Client: The target is holo-[acyl-carrier-protein] synthase: MISGHVIGLGCDLCDIARVRGVWERQGDRFLEYTFTPGERAYCLGMRDPVPFLAARFAAKEAVAKAFGTGIGAELGWKSIEVYHGERGEPLVRLDTQGLALLAARGAKGVLLTLSHTDAMAMAVAALVMDPRNQSLV

My starting antibody Fv, with heavy (HC) and light (LC) chains each numbered sequentially, is: VH: EVKLVESGGGLVKPGGSLKLSCTASGITSFKQIDSWVRQIPEKRLEWVASISPWGKLLYPDSVKGRFTISRDNVRNILYLQMSSLRSEDTALYYCARRSDFEYWGQGTLVTVSS VL: DIVMTQAAFSNPVTLGTSASISCRSTKSVKFFYGMTPLYWYLQKPGQSPQLLIYQGSTRYSGVPDRFSSSGSGTDFTLRISRVEAEDVGVYYCAQQDDEYATFGGGTKLEIK

Here is the predicted structure of the unmutated complex.
């Protein structure tokens, strides 16, 4: 049987300049609202954090679309944490509510890939039923 | 403990200039937005200037071209240079920190009168 | 240009009862993917404004849970349950967008 059956798929594009404008206007409150402490620590360590923040923003949207819920009461901004594996690959960590939603959908994990240009950040996320050859959540 | 203290207010004639200062302790200006907000006594609050951590300057149309916000990050001082002052600029001027105006000083009074 | 409108006075309230303060904007207060940059401040007599509520409904540190904010789009309400004497003052709503911050005219809380 095919390992890693996709049972949900989402993608999102995020305008880097728009994220920069929001951060410049809202300051640390925007970061605290949207990103986990781990994500903030990682991104703020970069020379220019904004492309990395935008990629995480896109990732959260993409994951929420893959669940079919969008960002909201069942799956909030900080319910979805982007972190990195040993080879630098993007990984998804879910909070307690997110893990319950994952289990309710019959999924074993979430796959994530990220990319960006100077202007746009992009994320693609997939819910997978059998993650034997893929990262677990 | 965060403490903001404004200074530099006073009486000035229309068309004149004045420079306000705000000193801060217990918080740095680095990586946060800083603002000036004014209040006519017993009347509404009006935002008049902000400076972002990266130096972007924002003003409402009512003061654009006449007021300049600046900041000395080393000395932790926020400034408001006011020029071409008008009677409607008479107000108590607060400095306020962070985008949500979390911290406020006690204000410095600017009176524009003949 | 968003205009924030408040009544100048609340209906007078008895200590220990509830008060509601309304704020209306001319355009939807929705900045980025549903994040609501709406704020409430209290200015007690002779004092500077103090932050009560930020980002629509989040209470600032140290603000009692008898203060709450609700609403969305253009209509917002600050509710104060079990009003106390120290709640006297002027309540301001405010919004922010990419370019501007705008305050309402303030609502004076009156106790009967």
């Amino acid at each position: 049987m095919i390992s890693g059956h996709v049972i949900g798929l989402g993608c999102d594009l995020c305008d880097i300049a728009r994220v920069r404008g929001v951060w410049e206007r809202q300051g640390d409150r925007f970061l605290e609202y949207t990103f986990t402490p781990g994500e903030r620590a990682y991104c703020l360590g970069m020379r220019d954090p904004v492309p990395f923040l935008a990629a995480r923003f896109a990732a959260k949207e993409a994951v929420a679309k893959a669940f079919g819920t969008g960002i909201g009461a069942e799956l909030g901004w900080k319910s979805i944490e982007v972190y990195h594996g040993e080879r630098g690959e993007p990984l998804v960590r879910l909070d307690t509510q997110g893990l319950a939603l994952l289990a309710a959908r019959g999924a074993k994990g979430v796959l994530l890939t990220l990319s960006h240009t100077d202007a746009m950040a992009m994320a693609v996320a997939a819910l997978v039923m059998d993650p034997r050859n893929q990262s677990l959540v | 403990e965060v403490k903001l203290v404004e200074s530099g207010g006073g009486l000035v004639k229309p068309g004149g200039s004045l420079k306000l200062s705000c000193t801060a302790s217990g918080i740095t200006s680095f990586k946060q937005i800083d603002s000036w907000v004014r209040q006519i006594p017993e009347k509404r609050l009006e935002w008049v200037a902000s400076i972002s951590p990266w130096g972007k300057l924002l003003y409402p149309d009512s003061v654009k071209g006449r007021f300049t916000i600046s900041r000395d990050n080393v000395r932790n001082i926020l400034y408001l240079q006011m020029s071409s002052l008008r009677s409607e600029d008479t107000a108590l001027y607060y400095c306020a920190r962070r985008s949500d105006f979390e911290y406020w000083g006690q204000g410095t009074l600017v009176t524009v009168s003949s | 240009d968003i205009v924030m409108t408040q009544a100048a006075f609340s209906n007078p309230v008895t200590l220990g009862t509830s008060a509601s303060i309304s704020c209306r904007s001319t355009k939807s207060v929705k900045f980025f993917y549903g994040m609501t940059p709406l704020y409430w401040y209290l200015q007690k007599p002779g004092q500077s404004p103090q932050l009560l509520i930020y980002q629509g409904s989040t209470r600032y540190s140290g603000v009692p849970d008898r203060f709450s904010s609700s609403g969305s789009g253009t209509d917002f309400t600050l509710r104060i349950s079990r009003v106390e004497a120290e709640d006297v003052g002027v309540y301001y709503c405010a919004q922010q967008d990419d370019e501007y911050a705008t305050f309402g005219g303030g609502t004076k809380l009156e106790i009967k």

Consultant: Every structure and binding outcome here is predicted from modelled complexes rather than measured.

Client: Does LC Y54P leave binding unchanged?

Consultant: No, predicted binding goes down. This framework tyrosine rests against target R29, and the mutant has no reliably modelled binding position. Proline removes the ring and restricts the backbone, and either could be responsible.

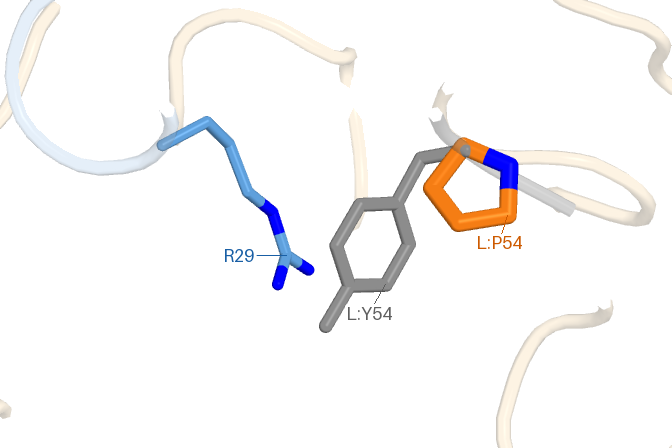
LC Y54P near target R29, with the old side chain gray, the new one orange and target residues blue. These views use one predicted model apiece and draw its polar contacts as dashes; the discussion ignores those that don't recur across predictions.

Client: Categorise HC S99H with LC Q55E: affinity-enhancing, affinity-reducing, or affinity-neutral.

Consultant: Strongly affinity-reducing, by prediction. HC S99 in CDR-H3 hydrogen-bonds to the backbone of target Q26, and LC Q55 in CDR-L2 to that of target R29. The mutant cannot be placed with confidence. Histidine's bulk or glutamate's charge may be unwelcome so near the target backbone, but their effects cannot be separated.

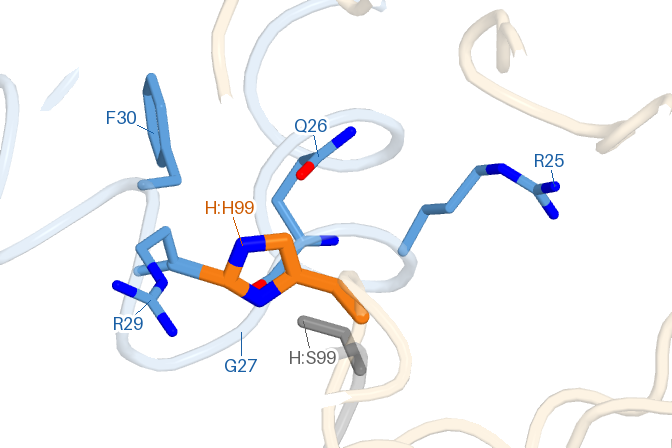
HC S99H with target Q26, G27 and R29.

Client: If the baseline acquires HC S99A, which direction would binding move?

Consultant: Probably nowhere; the prediction stays about flat. Alanine loses the hydroxyl's hydrogen bond but still sits against target Q26, so that bond appears dispensable. The starting design remains the baseline.

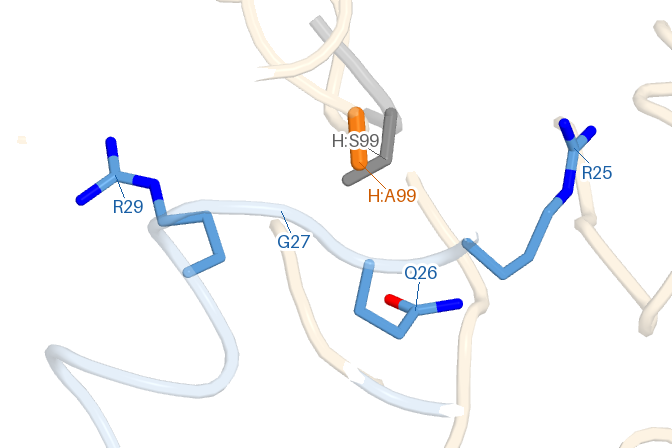
HC S99A with target R25, Q26, G27 and R29.

Client: Is LC F32M something I'd regret ordering, binding-wise?

Consultant: Not really; expected binding is about the same. In CDR-L1, methionine keeps phenylalanine's contacts with target R18 and V22 but gives up target F30 and F57. Neighbouring LC Y33 picks up target F30, which may compensate. The edit is not kept.

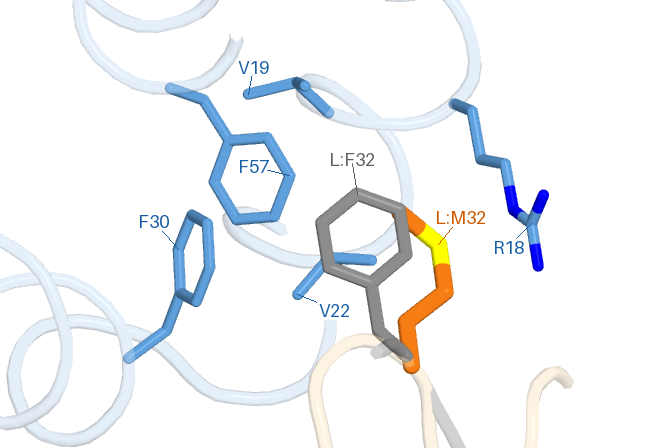
LC F32M with target R18, V22, F30 and F57.

Client: Evaluate the effect of HC S52G on affinity for the target.

Consultant: Predicted affinity increases. The CDR-H2 serine lies against target E24, whereas glycine hardly reaches it. However, HC P53 now meets that glutamate, and the backbones of HC W54 and HC K56 hydrogen-bond to it. Removing the side chain plausibly lets the loop settle against the target helix. This mutant becomes the baseline.

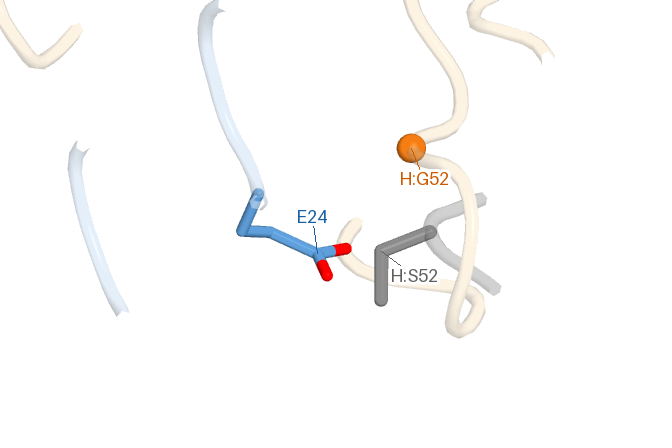
HC S52G beside target E24.

Client: State how HC K56Y with LC Y100R alters the interaction.

Consultant: The modelled interaction is diminished. At HC 56 in CDR-H2, tyrosine preserves the packing and backbone hydrogen bond with target E24, though it removes a positive charge near that acid. In CDR-L3, LC Y100 has a backbone hydrogen bond to target R25, while arginine only grazes it. Repulsion between the arginines is possible, but neither edit is tested alone.

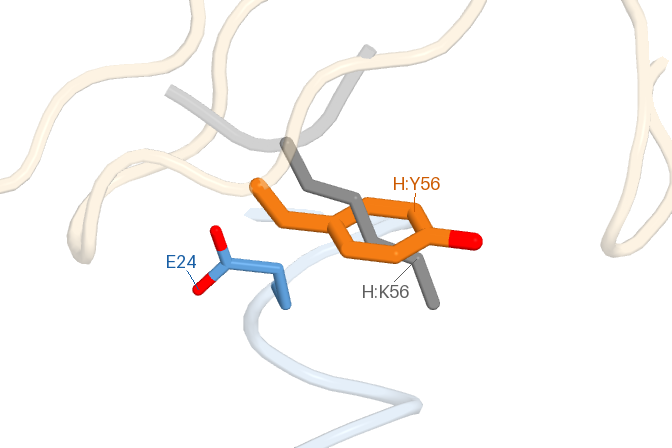
HC K56Y beside target E24.

Client: Does LC F31E leave binding unchanged?

Consultant: Yes, essentially unchanged in the prediction. The CDR-L1 phenylalanine touches target V22, R25 and Q26. Glutamate makes no lasting contact, and LC Q96 also loses its contact with target R25. The contacts don't explain why this costs so little. The baseline stays.

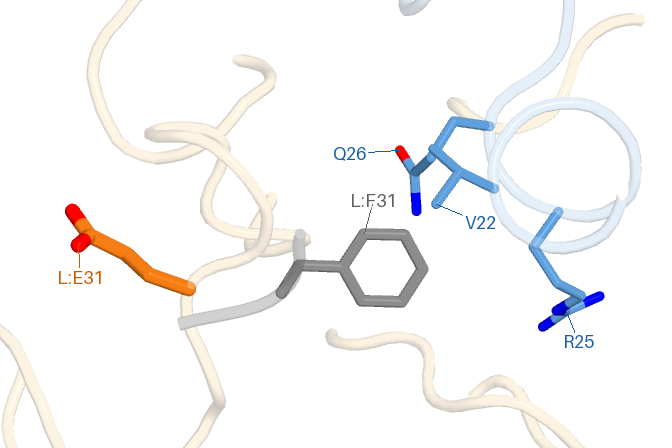
LC F31E with target V22, R25 and Q26.

Client: How would you categorise HC R98D with LC Q55V?

Consultant: Affinity-reducing, as computed. HC R98 in CDR-H3 forms salt bridges with target D28 and E32, despite lying near the positive target R29. Aspartate loses these, and the acids may repel it. LC Q55 only brushes target R29 and Y33 in this baseline, and valine holds neither. LC Q96 also comes away from target R25. The lost bridges are the likeliest cause, although the pairing leaves that unproven.

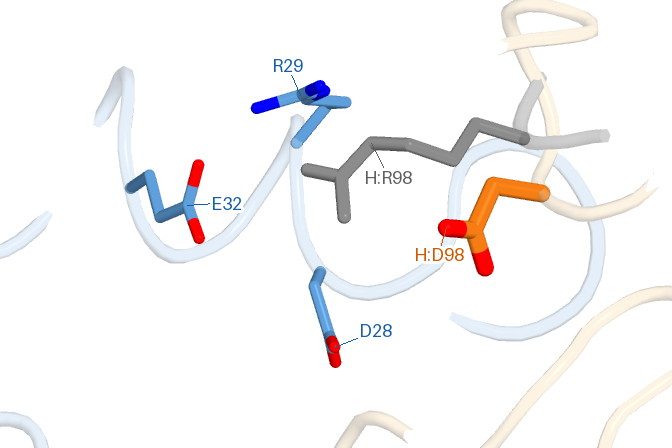
HC R98D with target D28, R29 and E32.

Client: Suppose the baseline acquires HC L58Y. Which way would binding move?

Consultant: It is expected to stay roughly level. Both side chains at this CDR-H2 position lean on target R25. Tyrosine adds a hydrogen bond to target E24, but HC W54 and HC K56 lose their backbone bonds to that residue, and HC K56 its packing too. It looks like an even trade, and leucine stays.

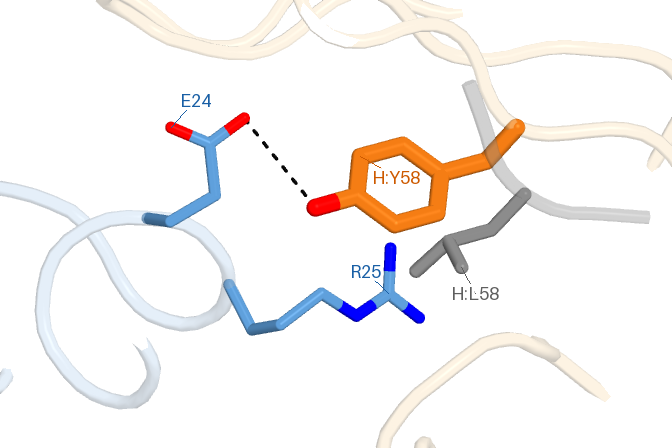
HC L58Y with target E24 and R25.

Client: Would I regret ordering LC Y33L?

Consultant: Not really; predicted binding hardly changes. This CDR-L1 tyrosine contacts target F57, E61 and W77. Leucine fits against target F30 and F57 and makes a backbone hydrogen bond to target Y33. Meanwhile LC F31 loses target Q26 and LC F32 loses target F30, perhaps cancelling any gain. The baseline is unchanged.

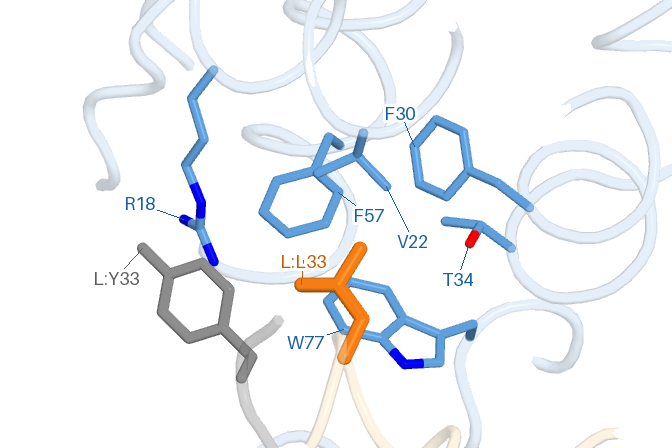
LC Y33L, with the old binder laid onto the new pose, among target F30, F57 and W77.

Client: Evaluate HC P53Q together with LC F31Y.

Consultant: There is no discernible effect on computed affinity. In CDR-H2, proline's packing against target E24 gives way to a backbone-to-backbone hydrogen bond, and glutamine reaches target W23. HC W54 gains contact with target R20. Tyrosine at LC 31, however, drops the contacts with target V22, R25 and Q26. The edits may offset each other or both matter little, and neither is kept.

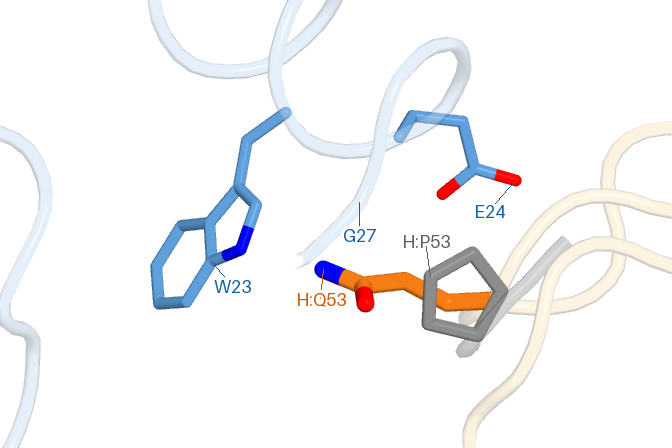
HC P53Q with target W23, E24 and G27.

Client: State how LC P37L alters the interaction.

Consultant: The predicted interaction is enhanced. Proline in CDR-L1 scarcely reaches target Q26, while the longer leucine packs against it. LC Q96 gains a hydrogen bond to that glutamine, LC G34 gains a backbone bond to target Y33, and LC Y33 meets target V22. In exchange, LC F31 leaves target V22 and Q26, and LC F32 leaves target R18. Leucine may both fill a gap and free the loop to rearrange. It joins HC S52G in the baseline.

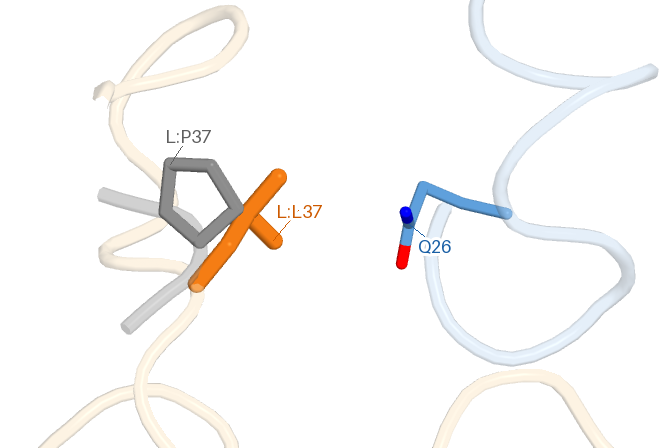
LC P37L beside target Q26.

Client: Does HC P53I with LC Y54K leave binding unchanged?

Consultant: No, modelled binding falls sharply. Isoleucine trades proline's contact with target E24 for target W23 and G27. Lysine loses tyrosine's packing against target R29 and only skims target E32. Contacts shift elsewhere too: HC I33 loses target Q26 and HC G55 its backbone bond to target E24, while HC S99 gains one to target R29. Replacing a ring beside arginine with a positive charge looks unfavourable, but either edit could contribute.

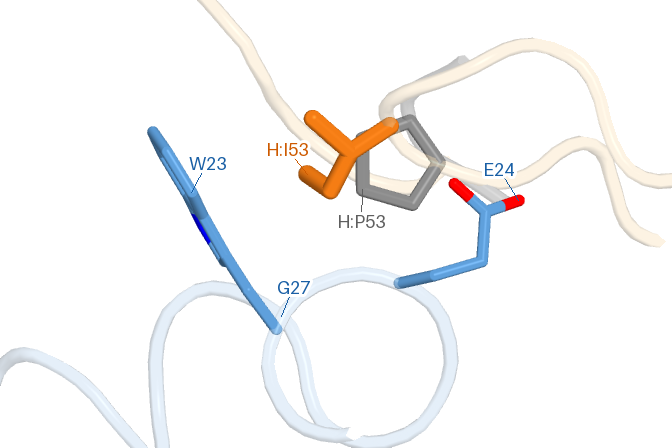
HC P53I with target W23, E24 and G27.

Client: Categorise HC E102M with LC G34F.

Consultant: Affinity-reducing, by a large predicted margin. HC E102 in CDR-H3 forms a salt bridge with target R29, which neutral methionine cannot replace. In CDR-L1, phenylalanine loses glycine's backbone hydrogen bond to target Y33, perhaps because the loop must move to fit a ring. LC Y33 also loses target V22, while LC F32 gains target F30. The blame cannot be divided between the edits.

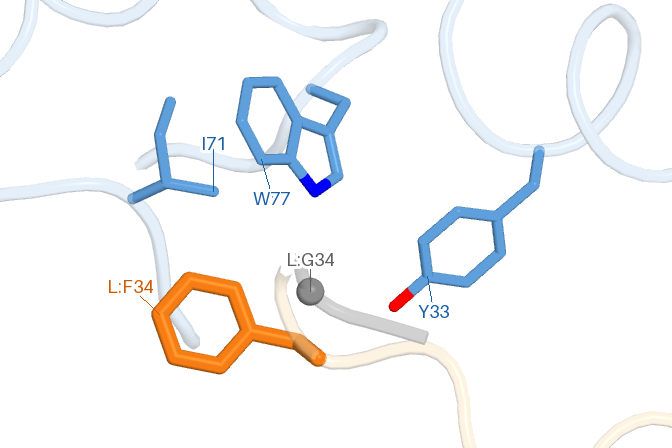
LC G34F with target Y33, I71 and W77.

Client: If the baseline acquires LC Y54Q, where would binding go?

Consultant: Steeply downward, the prediction suggests. Glutamine makes only glancing contact with target R29, and HC G55 loses its backbone bond to target E24. New contacts from LC F32 to target F30 and LC Y33 to target W77 don't compensate. Glutamine has neither proline's rigidity nor lysine's charge, so the missing ring, a broad surface for arginine to lie on, is the simplest shared explanation.

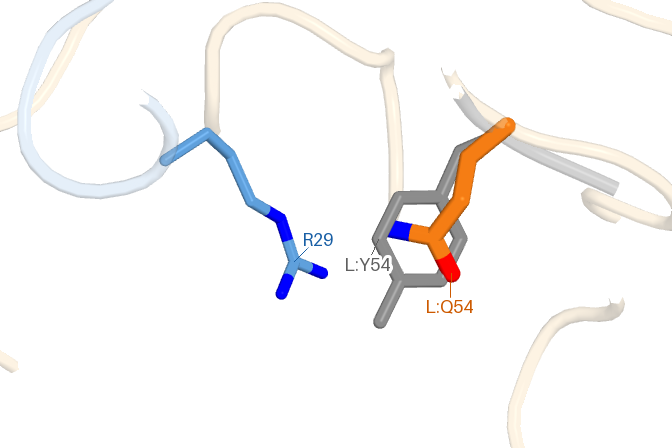
LC Y54Q beside target R29.

Client: Is HC Q32D with LC Y33L something I'd regret ordering?

Consultant: No, it improves predicted binding. HC Q32 in CDR-H1 has no persistent contact, whereas aspartate sits against target D28 and hydrogen-bonds to its backbone, despite their like charges. At LC 33, leucine gives up target V22 and tyrosine's packing and hydrogen bond with target R18. It keeps target F30 and F57, adds target W77, and makes backbone bonds to target Y33 and W77. LC Q96 loses its bond to target Q26. Leucine alone is neutral on an earlier baseline, but LC P37L has since altered that loop, so neither edit gets sole credit. Both are kept.

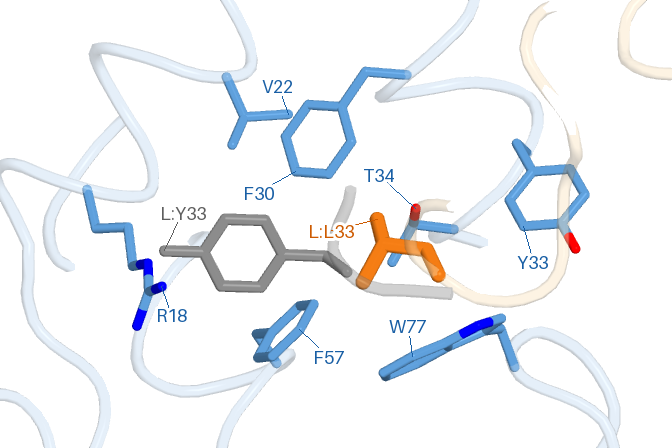
LC Y33L with target R18, F30, Y33, F57 and W77.

Client: Which design is best overall?

Consultant: The one carrying HC Q32D, HC S52G, LC Y33L and LC P37L, which is predicted to bind far better than the start: VH: EVKLVESGGGLVKPGGSLKLSCTASGITSFKDIDSWVRQIPEKRLEWVASIGPWGKLLYPDSVKGRFTISRDNVRNILYLQMSSLRSEDTALYYCARRSDFEYWGQGTLVTVSS VL: DIVMTQAAFSNPVTLGTSASISCRSTKSVKFFLGMTLLYWYLQKPGQSPQLLIYQGSTRYSGVPDRFSSSGSGTDFTLRISRVEAEDVGVYYCAQQDDEYATFGGGTKLEIK

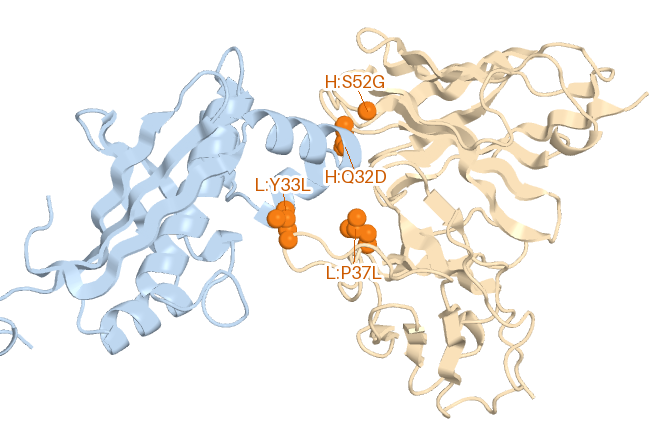
The whole final complex, with the target pale blue, the binder pale orange and side chains that differ from the start as orange spheres.

Client: What does this target want from a binder?

Consultant: At the charged helical patch, the predictions favor an aromatic ring at LC 54 against target R29, with acids at HC 100 and HC 102 bridging to the same arginine. They also favor arginine at HC 98, facing target D28 and E32. The ring has the clearest support, since the case for the charges rests on contacts and paired edits.

Around target E24, they favor glycine at HC 52, apparently so that the CDR-H2 backbone can hydrogen-bond while HC P53 and HC W54 pack alongside. Target R25 takes backbone bonds from CDR-L3, and target Q26 suits leucine at LC 37. Aspartate at HC 32, reaching the backbone of target D28, is favored in combination with leucine at LC 33 among target F30, F57 and W77.

The predictions argue against replacing LC Y54 with proline or a polar chain. Less certainly, they discourage removing the CDR-H3 salt bridges, adding bulk at HC 99 or LC 34, and putting arginine at LC 100 beside target R25. LC 31, LC 32 and HC 58 tolerate the substitutions tried, with no predicted gain.